# Designing a minibinder against S-adenosylmethionine tRNA ribosyltransferase

The target is a bacterial S-adenosylmethionine tRNA ribosyltransferase.

Target sequence: MDGGARLEQAIGELLDLRRPGTTICPSEAARRVDPAEWRELMPAARAAAGRLAAAGQVEVTQGGVVVDVATARGPVRIRRPEG

Starting binder sequence: SEFERILRKFYRKLRDAMRHALRERRRGKRVSREQLEFEILEAKEEAKGLLEDEGLDGSIEELRRIAEEMRRIFREKGPEELLRVLERQ

Modelled complex:
Amino acid sequence: MDGGARLEQAIGELLDLRRPGTTICPSEAARRVDPAEWRELMPAARAAAGRLAAAGQVEVTQGGVVVDVATARGPVRIRRPEG
Amino acid sequence: SEFERILRKFYRKLRDAMRHALRERRRGKRVSREQLEFEILEAKEEAKGLLEDEGLDGSIEELRRIAEEMRRIFREKGPEELLRVLERQ
């Protein structure tokens, strides 16, 4: 519960640090929250990206195409929505 | 150069992944082959994004070739050998 909110916050912070139009991976958010045990956070990080996407705050992509993180296979990128 | 800095970050992530796998094995645990291949691919995607951020799209193919070679070494020879290769980078 606290971990999910921290992961959402980490995603937002990382995207705010990047230039507009850039992307991050969920693992960057997980590493920001817990660099020692970030791998255990990966399902939660993907879920946090999904919640932010459902709220319209980010987009999850593969190859530049918006996908649903719940069903996507393989690495995804997270970005702010294009205006 | 920015490409060299980004590539060094890519190599560091791979070293961290291989060291993690070897440490877990010493603790009696296994990190699956699929998990380690995923980490290699994710590190490549992160490096690709950083190249795009810096306007270095022309270097993406070189990154792809390097990442494929690292993945091949891992698949054929395992995490110990990939770590040895990475420590020379």
């Amino acid at each position: 519960m606290d971990g999910g909110a921290r992961l959402e916050q980490a995603i937002g912070e990382l995207l705010d640090l990047r230039r507009p139009g850039t992307t991050i991976c969920p693992s960057e958010a997980a590493r920001r929250v817990d660099p020692a045990e970030w791998r255990e956070l990966m399902p939660a990080a993907r879920a946090a990206a999904g919640r932010l996407a459902a709220a319209g705050q980010v987009e999850v992509t593969q190859g530049g195409v918006v996908v649903d993180v719940a069903t996507a296979r393989g690495p995804v990128r997270i970005r702010r929505p294009e205006g | 150069s920015e490409f060299e800095r980004i590539l060094r970050k890519f190599y560091r992530k791979l070293r961290d992944a291989m060291r993690h796998a070897l440490r877990e094995r010493r603790r009696g645990k296994r990190v699956s082959r699929e998990q380690l291949e995923f980490e290699i691919l994710e590190a490549k995607e992160e490096a690709k994004g950083l190249l795009e951020d810096e306007g270095l799209d022309g270097s993406i193919e070189e990154l792809r070739r390097i990442a494929e070679e690292m993945r091949r070494i891992f698949r054929e020879k395992g995490p110990e050998e990939l770590l040895r290769v990475l420590e020379r980078q």

Every structure and binding effect described here is predicted by a model, and none is measured in an experiment.

1. What do H20W and D53N do to the starting binder, our first template? Result: computed binding goes down. In the template, H20 on the binder's first helix rests against target R39, while D53 on the second helix touches target T22 and makes a backbone hydrogen bond to target R19. The variant has no reliable placement on the target, so neither substitution can be singled out.

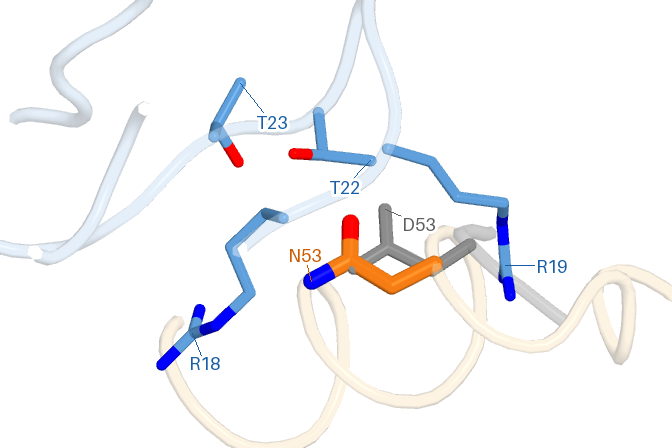
D53N near target R18, R19, T22 and T23, with the old side chain gray, the new one orange and target residues blue. Each close-up shows one of several predicted models, with close polar atoms joined by dashes; some don't hold up in repeat predictions, and the text doesn't count them.

2. How does the binder fare with Q35F and E42D, both on the second helix? Result: it comes out far behind in the prediction. Binder Q35 has no consistent partner, whereas E42 lies against target C25. Aspartate keeps the charge but is one carbon shorter, so lost reach is a possible cause. The variant's binding geometry is uncertain, though, and the new phenylalanine may contribute.

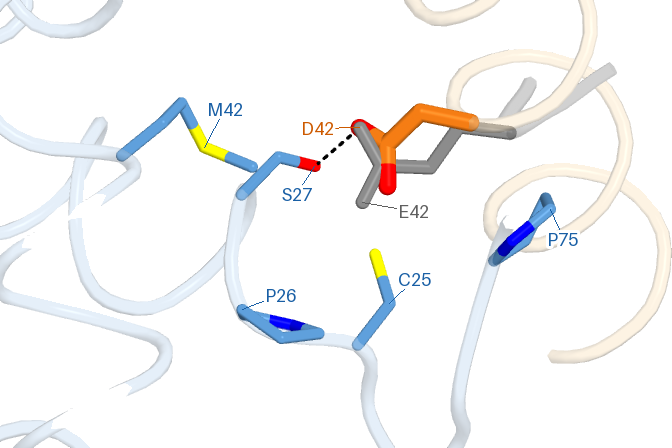
E42D beside target C25, P26, S27, M42 and P75.

3. What happens with E39R alone? Result: predicted affinity is much lower. Binder E39, on the second helix, forms a salt bridge with target R39, which happens to share its number. Arginine would replace that attraction with two positive charges side by side, a likely reason the model cannot settle on a bound arrangement.

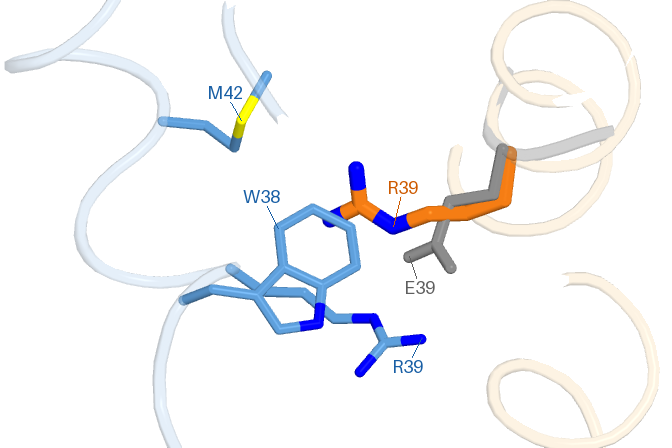
E39R overlaid on the template's pose, with target W38, R39 and M42.

4. What is the effect of pairing E42L with E46Y? Result: computed binding drops sharply. In the template, binder E42 touches target C25, and binder E46 forms a salt bridge with target R31 while lying against the similarly charged target E28. Both acids give way to more hydrophobic side chains, and no dependable complex emerges to show which change matters more.

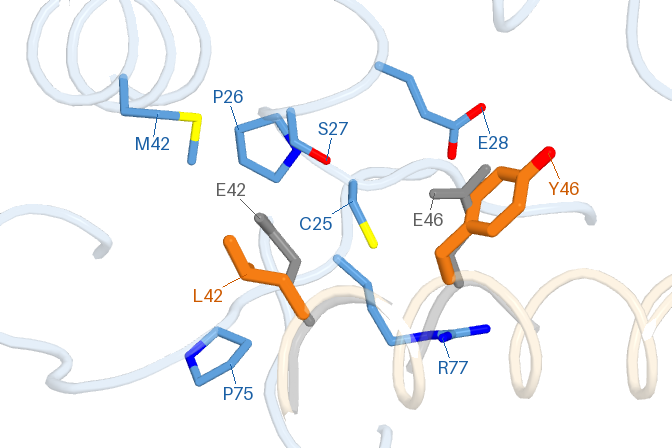
E42L and E46Y among target residues including C25, S27, E28 and P75.

5. And E42T on its own? Result: it is predicted to be damaging, and the binder's placement becomes uncertain. Threonine is shorter than glutamate, branched and uncharged. This single change suggests that glutamate's length, its charge or both suit the surface around target C25.

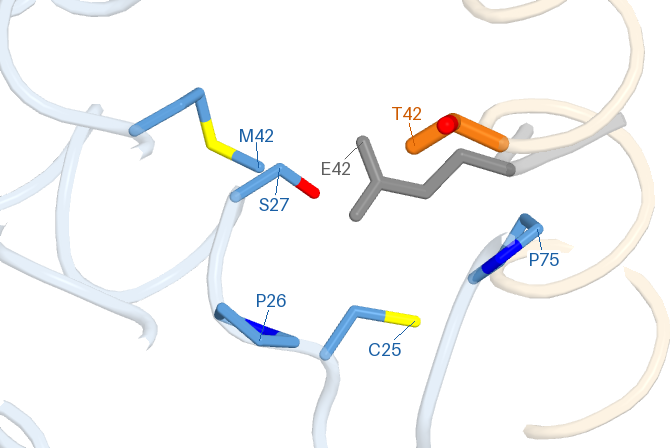
E42T with target C25, P26, S27, M42 and P75.

6. What follows from E46N on the second helix together with G55R in a loop? Result: computed binding goes up, and this variant becomes the template. Binder N46 gives up the salt bridge to target R31 and only grazes target C25, E28 and R77, but it no longer puts a negative charge beside E28. Where glycine had no steady contact, binder R55 lies against target R19 despite their shared charge. Elsewhere, binder F38 gains target M42 and binder D53 loses target T22. Either reduced repulsion or added packing could explain the gain.

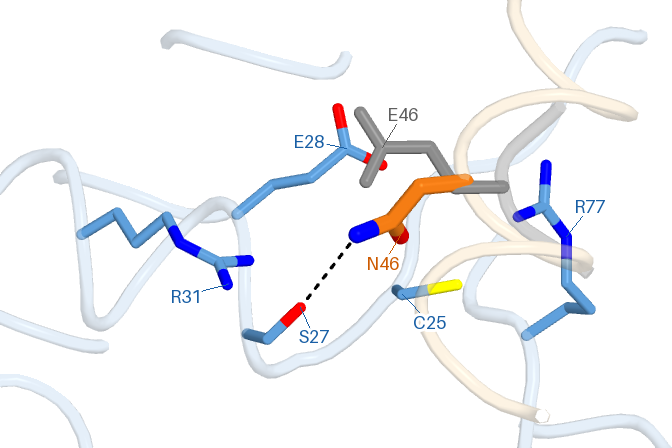
E46N with target C25, S27, E28, R31 and R77.

7. How do H20W and E45I compare with the new template? Result: the pair comes out behind in the prediction. Tryptophan keeps histidine's contact with target R39. Isoleucine rests on target P75 and R77, but the backbone hydrogen bond from binder position 45 to R77 disappears. Binder E39 also loses target W38, and binder R55 loses target R19, so the cost may be spread across the interface.

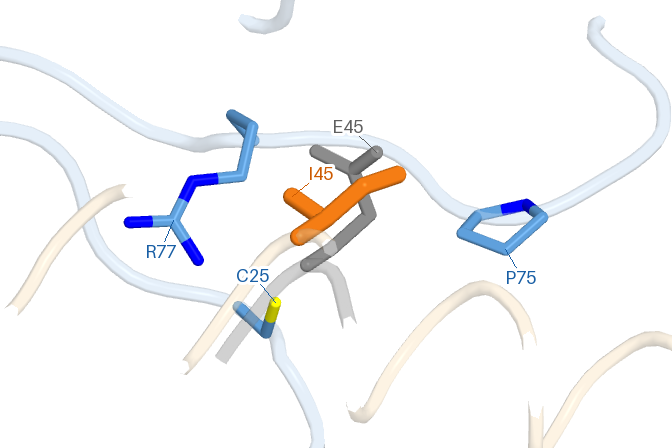
E45I beside target C25, P75 and R77.

8. What does E39F do? Result: predicted affinity falls a long way, and the model finds no convincing fit. Binder E39 contacts target W38 and R39, pairing its charge with the latter. An aromatic ring could in principle stack against either residue, but it cannot form the salt bridge, which appears to matter more here.

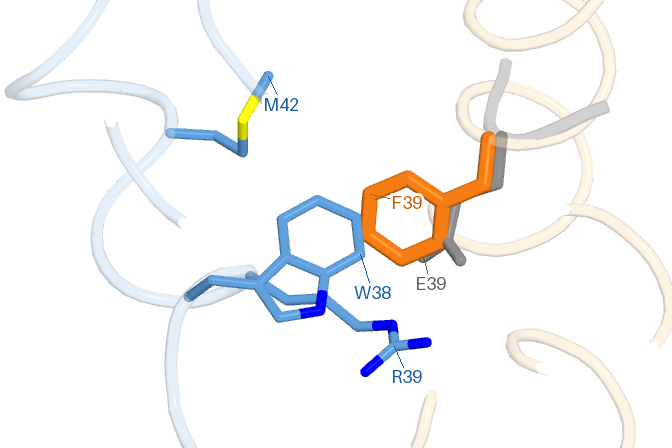
E39F next to target W38, R39 and M42.

9. What about D53N, this time by itself? Result: it is predicted to be advantageous and is carried forward. Asparagine keeps the contact with target R18 and both backbone-mediated hydrogen bonds with target R19, though packing against R19 is lost. Binder K13 also no longer holds its charge close to target R31. These contacts do not clearly explain why a neutral amide is preferred beside two arginines. The outcome does cast suspicion on H20W in variant 1, although the template differs.

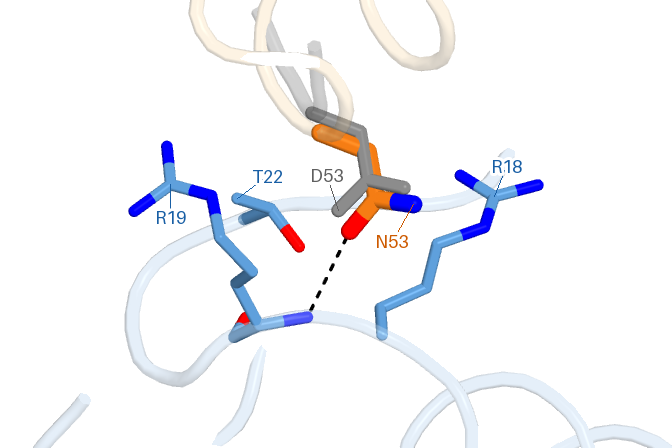
D53N with target R18, R19 and T22.

10. How does the second helix respond to L41A? Result: predicted affinity is higher, and A41 joins the template. Both leucine and alanine sit against target P75, and no other contact changes, so the reason is not evident. Perhaps a methyl group is enough to meet the proline ring and is easier to accommodate.

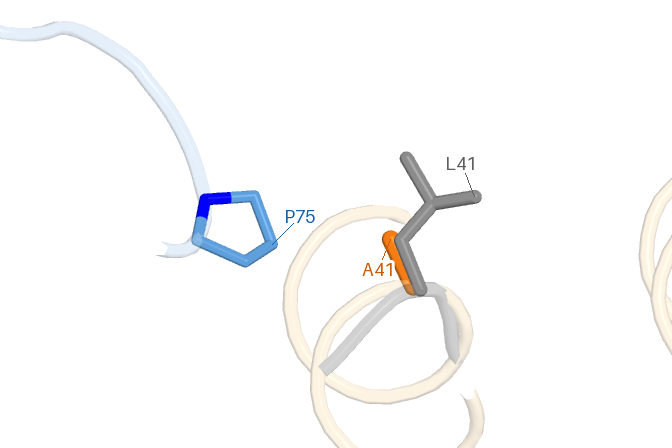
L41A beside target P75.

11. What comes of combining E39D with G49K? Result: the pair is predicted to be severely damaging, with no trustworthy bound structure. Aspartate may be too short to reproduce glutamate's contacts with target W38 and R39. Binder G49 lies just within reach of target R18, T23 and R77, where lysine would add bulk and positive charge near two arginines. Either substitution could be responsible.

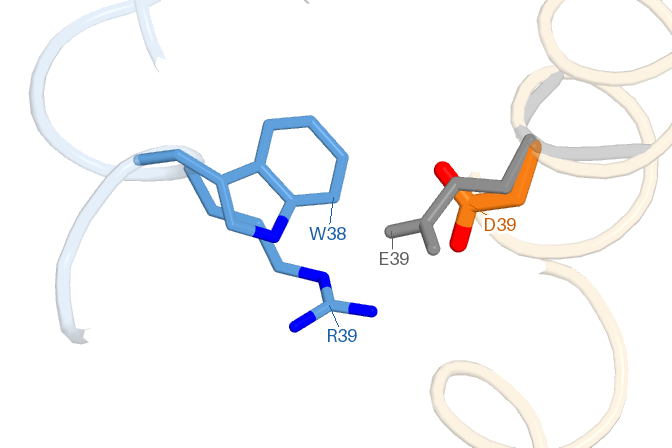
E39D overlaid on the template's pose, with target W38 and R39.

12. What do K13L and H20Y do on the first helix? Result: the variant comes out ahead in the prediction, and both substitutions are kept. Lysine lay against target R31, whereas leucine only brushes it and carries no positive charge. Tyrosine preserves histidine's contact with target R39, offering an electron-rich ring of the kind that often suits arginine. Both ideas are plausible, but the credit cannot be divided.

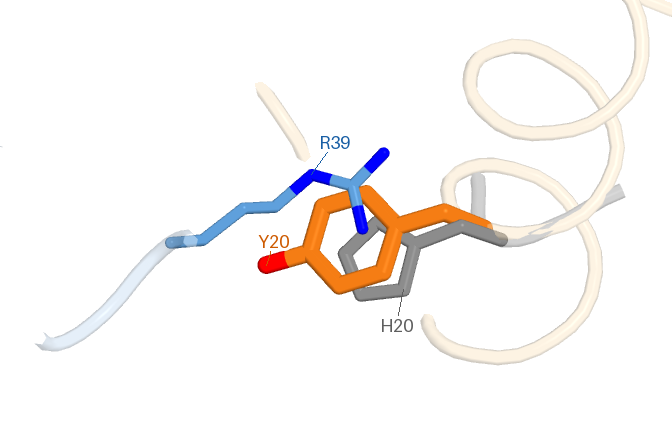
H20Y beside target R39.

13. What changes with D16H, also on the first helix? Result: computed binding goes down. Both side chains make only glancing contact with target R39. Further away, binder E42 trades packing against target P75 for target S27, and binder E45 gains a backbone hydrogen bond to target R77. Losing a negative charge near an arginine may hurt, although the direct contacts give no clear explanation.

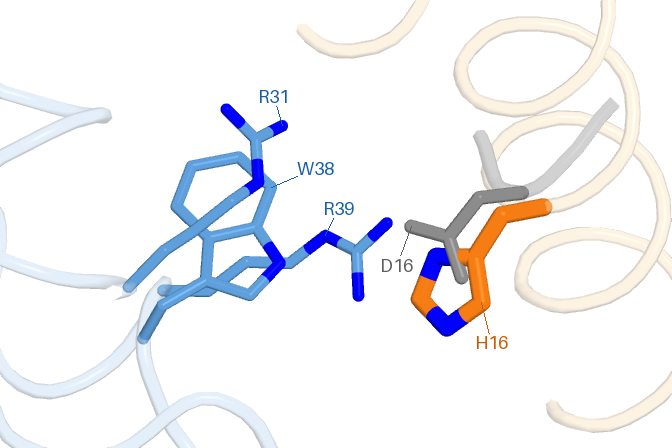
D16H with target R31, W38 and R39.

14. How does the template take Y20R with R55G? Result: predicted affinity is far lower. Binder R20 still touches target R39 but now brings a like charge to it, while glycine gives up most of the loop's contact with target R19. Binder E52 gains a hydrogen bond to target T23 and loses its salt bridge to target R77, and the charge of binder K48 is no longer close to R77. Repulsion at position 20 and the lost contacts may both contribute.

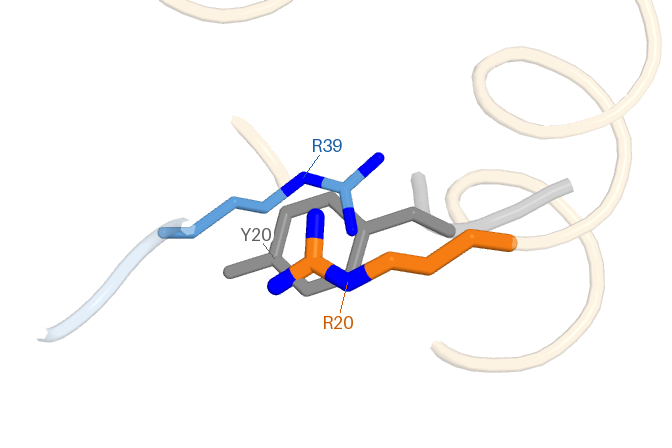
Y20R next to target R39.

15. What does the loop substitution R55K do? Result: the variant falls behind in the prediction. Lysine, like arginine, lies against target R19 with a positive charge, but binder E42 loses its hydrogen bond to the backbone of target S27. Arginine's flat guanidinium group can stack on another arginine, which may be why lysine is an imperfect replacement.

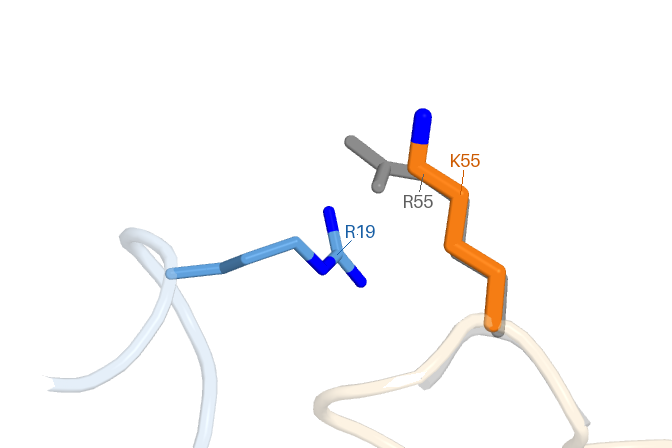
R55K beside target R19.

16. Where do Y20W and E39Y leave the design? Result: computed binding is lower. Binder W20 still meets target R39, and binder Y39 still meets target W38 and R39. However, the salt bridge is gone, as is the hydrogen bond from binder E42 to the backbone of target S27. This fits a preference for glutamate at position 39, though tryptophan may share the blame.

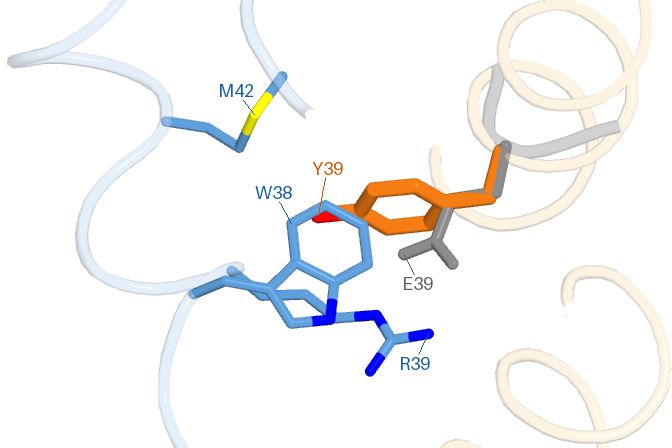
E39Y with target W38, R39 and M42.

17. What if A41L and R55G restore two starting residues? Result: predicted affinity goes down. Leucine retains the contact with target P75, while glycine hardly reaches target R19. Binder E52 loses its backbone hydrogen bond to R19, binder E42 shifts its packing from target P75 to S27, and binder E45 gains a backbone hydrogen bond to target R77. Variant 10 already favors alanine at position 41, so the cost of glycine alone remains unknown.

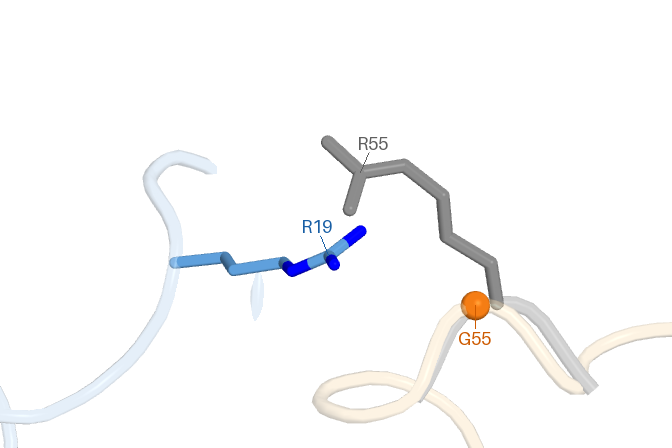
R55G next to target R19.

18. How do L13R and F38L fare together? Result: they are predicted to be damaging. Binder R13 presses a positive charge against target R31. On the second helix, L38 keeps phenylalanine's contacts with target G74 and P75 but no longer reaches target M42. Binder E45 moves its packing from target R77 to P75, and binder E42 loses its hydrogen bond to the target S27 backbone. Repulsion and a smaller hydrophobic contact are both reasonable suspects.

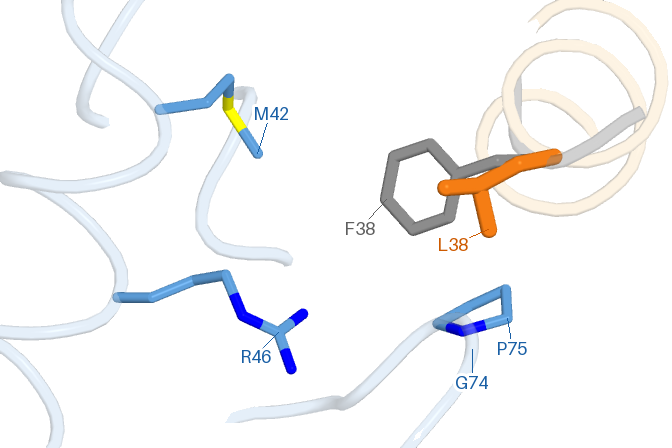
F38L among target M42, R46, G74 and P75.

19. What is the effect of F38M with E42R? Result: computed binding goes down steeply, and no well-defined complex is found. In the template, binder F38 covers target M42, G74 and P75, while binder E42 touches target C25 and P75 and hydrogen-bonds to both the backbone and side chain of target S27. Methionine lacks the broad ring, and arginine cannot accept hydrogen bonds as a carboxylate does, so both sets of contacts may suffer.

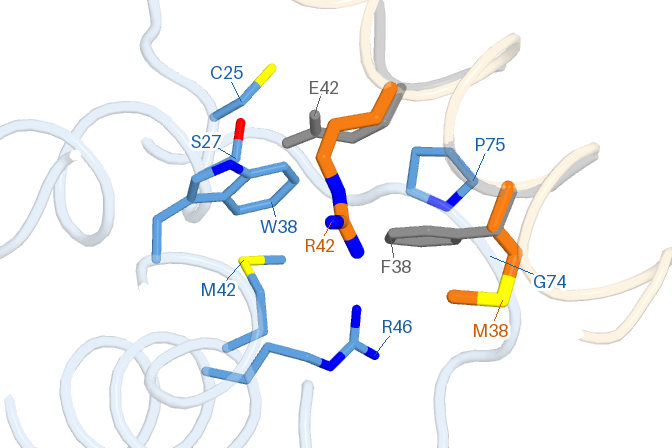
E42R and F38M overlaid on the template's pose, with target residues including C25, S27, M42, G74 and P75.

The best design overall is variant 12, which carries K13L, H20Y, L41A, E46N, D53N and G55R. Its predicted affinity is far higher than that of the starting binder, and its interface is modelled with confidence.

Final binder sequence: SEFERILRKFYRLLRDAMRYALRERRRGKRVSREQLEFEIAEAKENAKGLLENERLDGSIEELRRIAEEMRRIFREKGPEELLRVLERQ

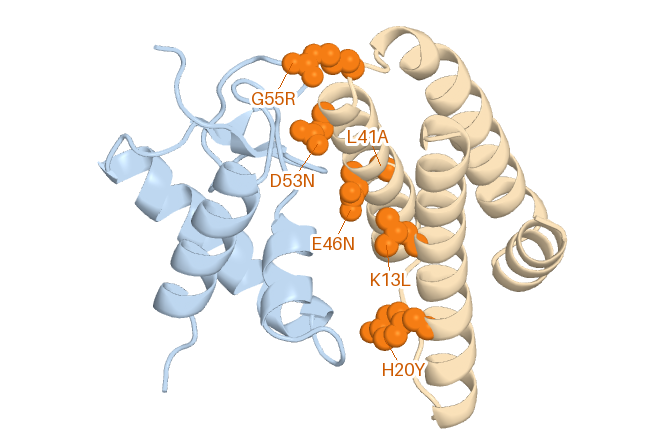
The whole final complex, with the target pale blue, the binder pale orange and side chains that differ from the start as orange spheres.

So what does this target want from a binder? The predictions favor an interface carried mainly by the second helix, with glutamate at binder positions 39 and 42. E39 pairs with target R39 and rests on target W38, while E42 hydrogen-bonds to target S27. Every variant that replaces either one comes out behind in the prediction, including single substitutions at both sites. Beside them, the favored design has a broad hydrophobic ring at position 38, spanning target M42, G74 and P75, and a small alanine at 41 against P75.

Further along, binder E45 and E52 form salt bridges with target R77, which binder K48 also touches. The predictions favor asparagine at 53, by target R18 and R19, and arginine over lysine at 55. Neutral N46 beside target E28, L13 near target R31 and Y20 against target R39 also belong to the favored binder, though each arrives with a second substitution and has no isolated effect to its name.

The predictions argue against placing arginine opposite target R39 at binder position 39. On the weaker evidence of paired substitutions, they also discourage arginine at 13, 20 or 42, tryptophan at 20, lysine at 49 and a return to glycine at 55. The site is rich in arginine, yet the preference for binder N53 and R55 suggests that shape and hydrogen bonding deserve as much attention as charge.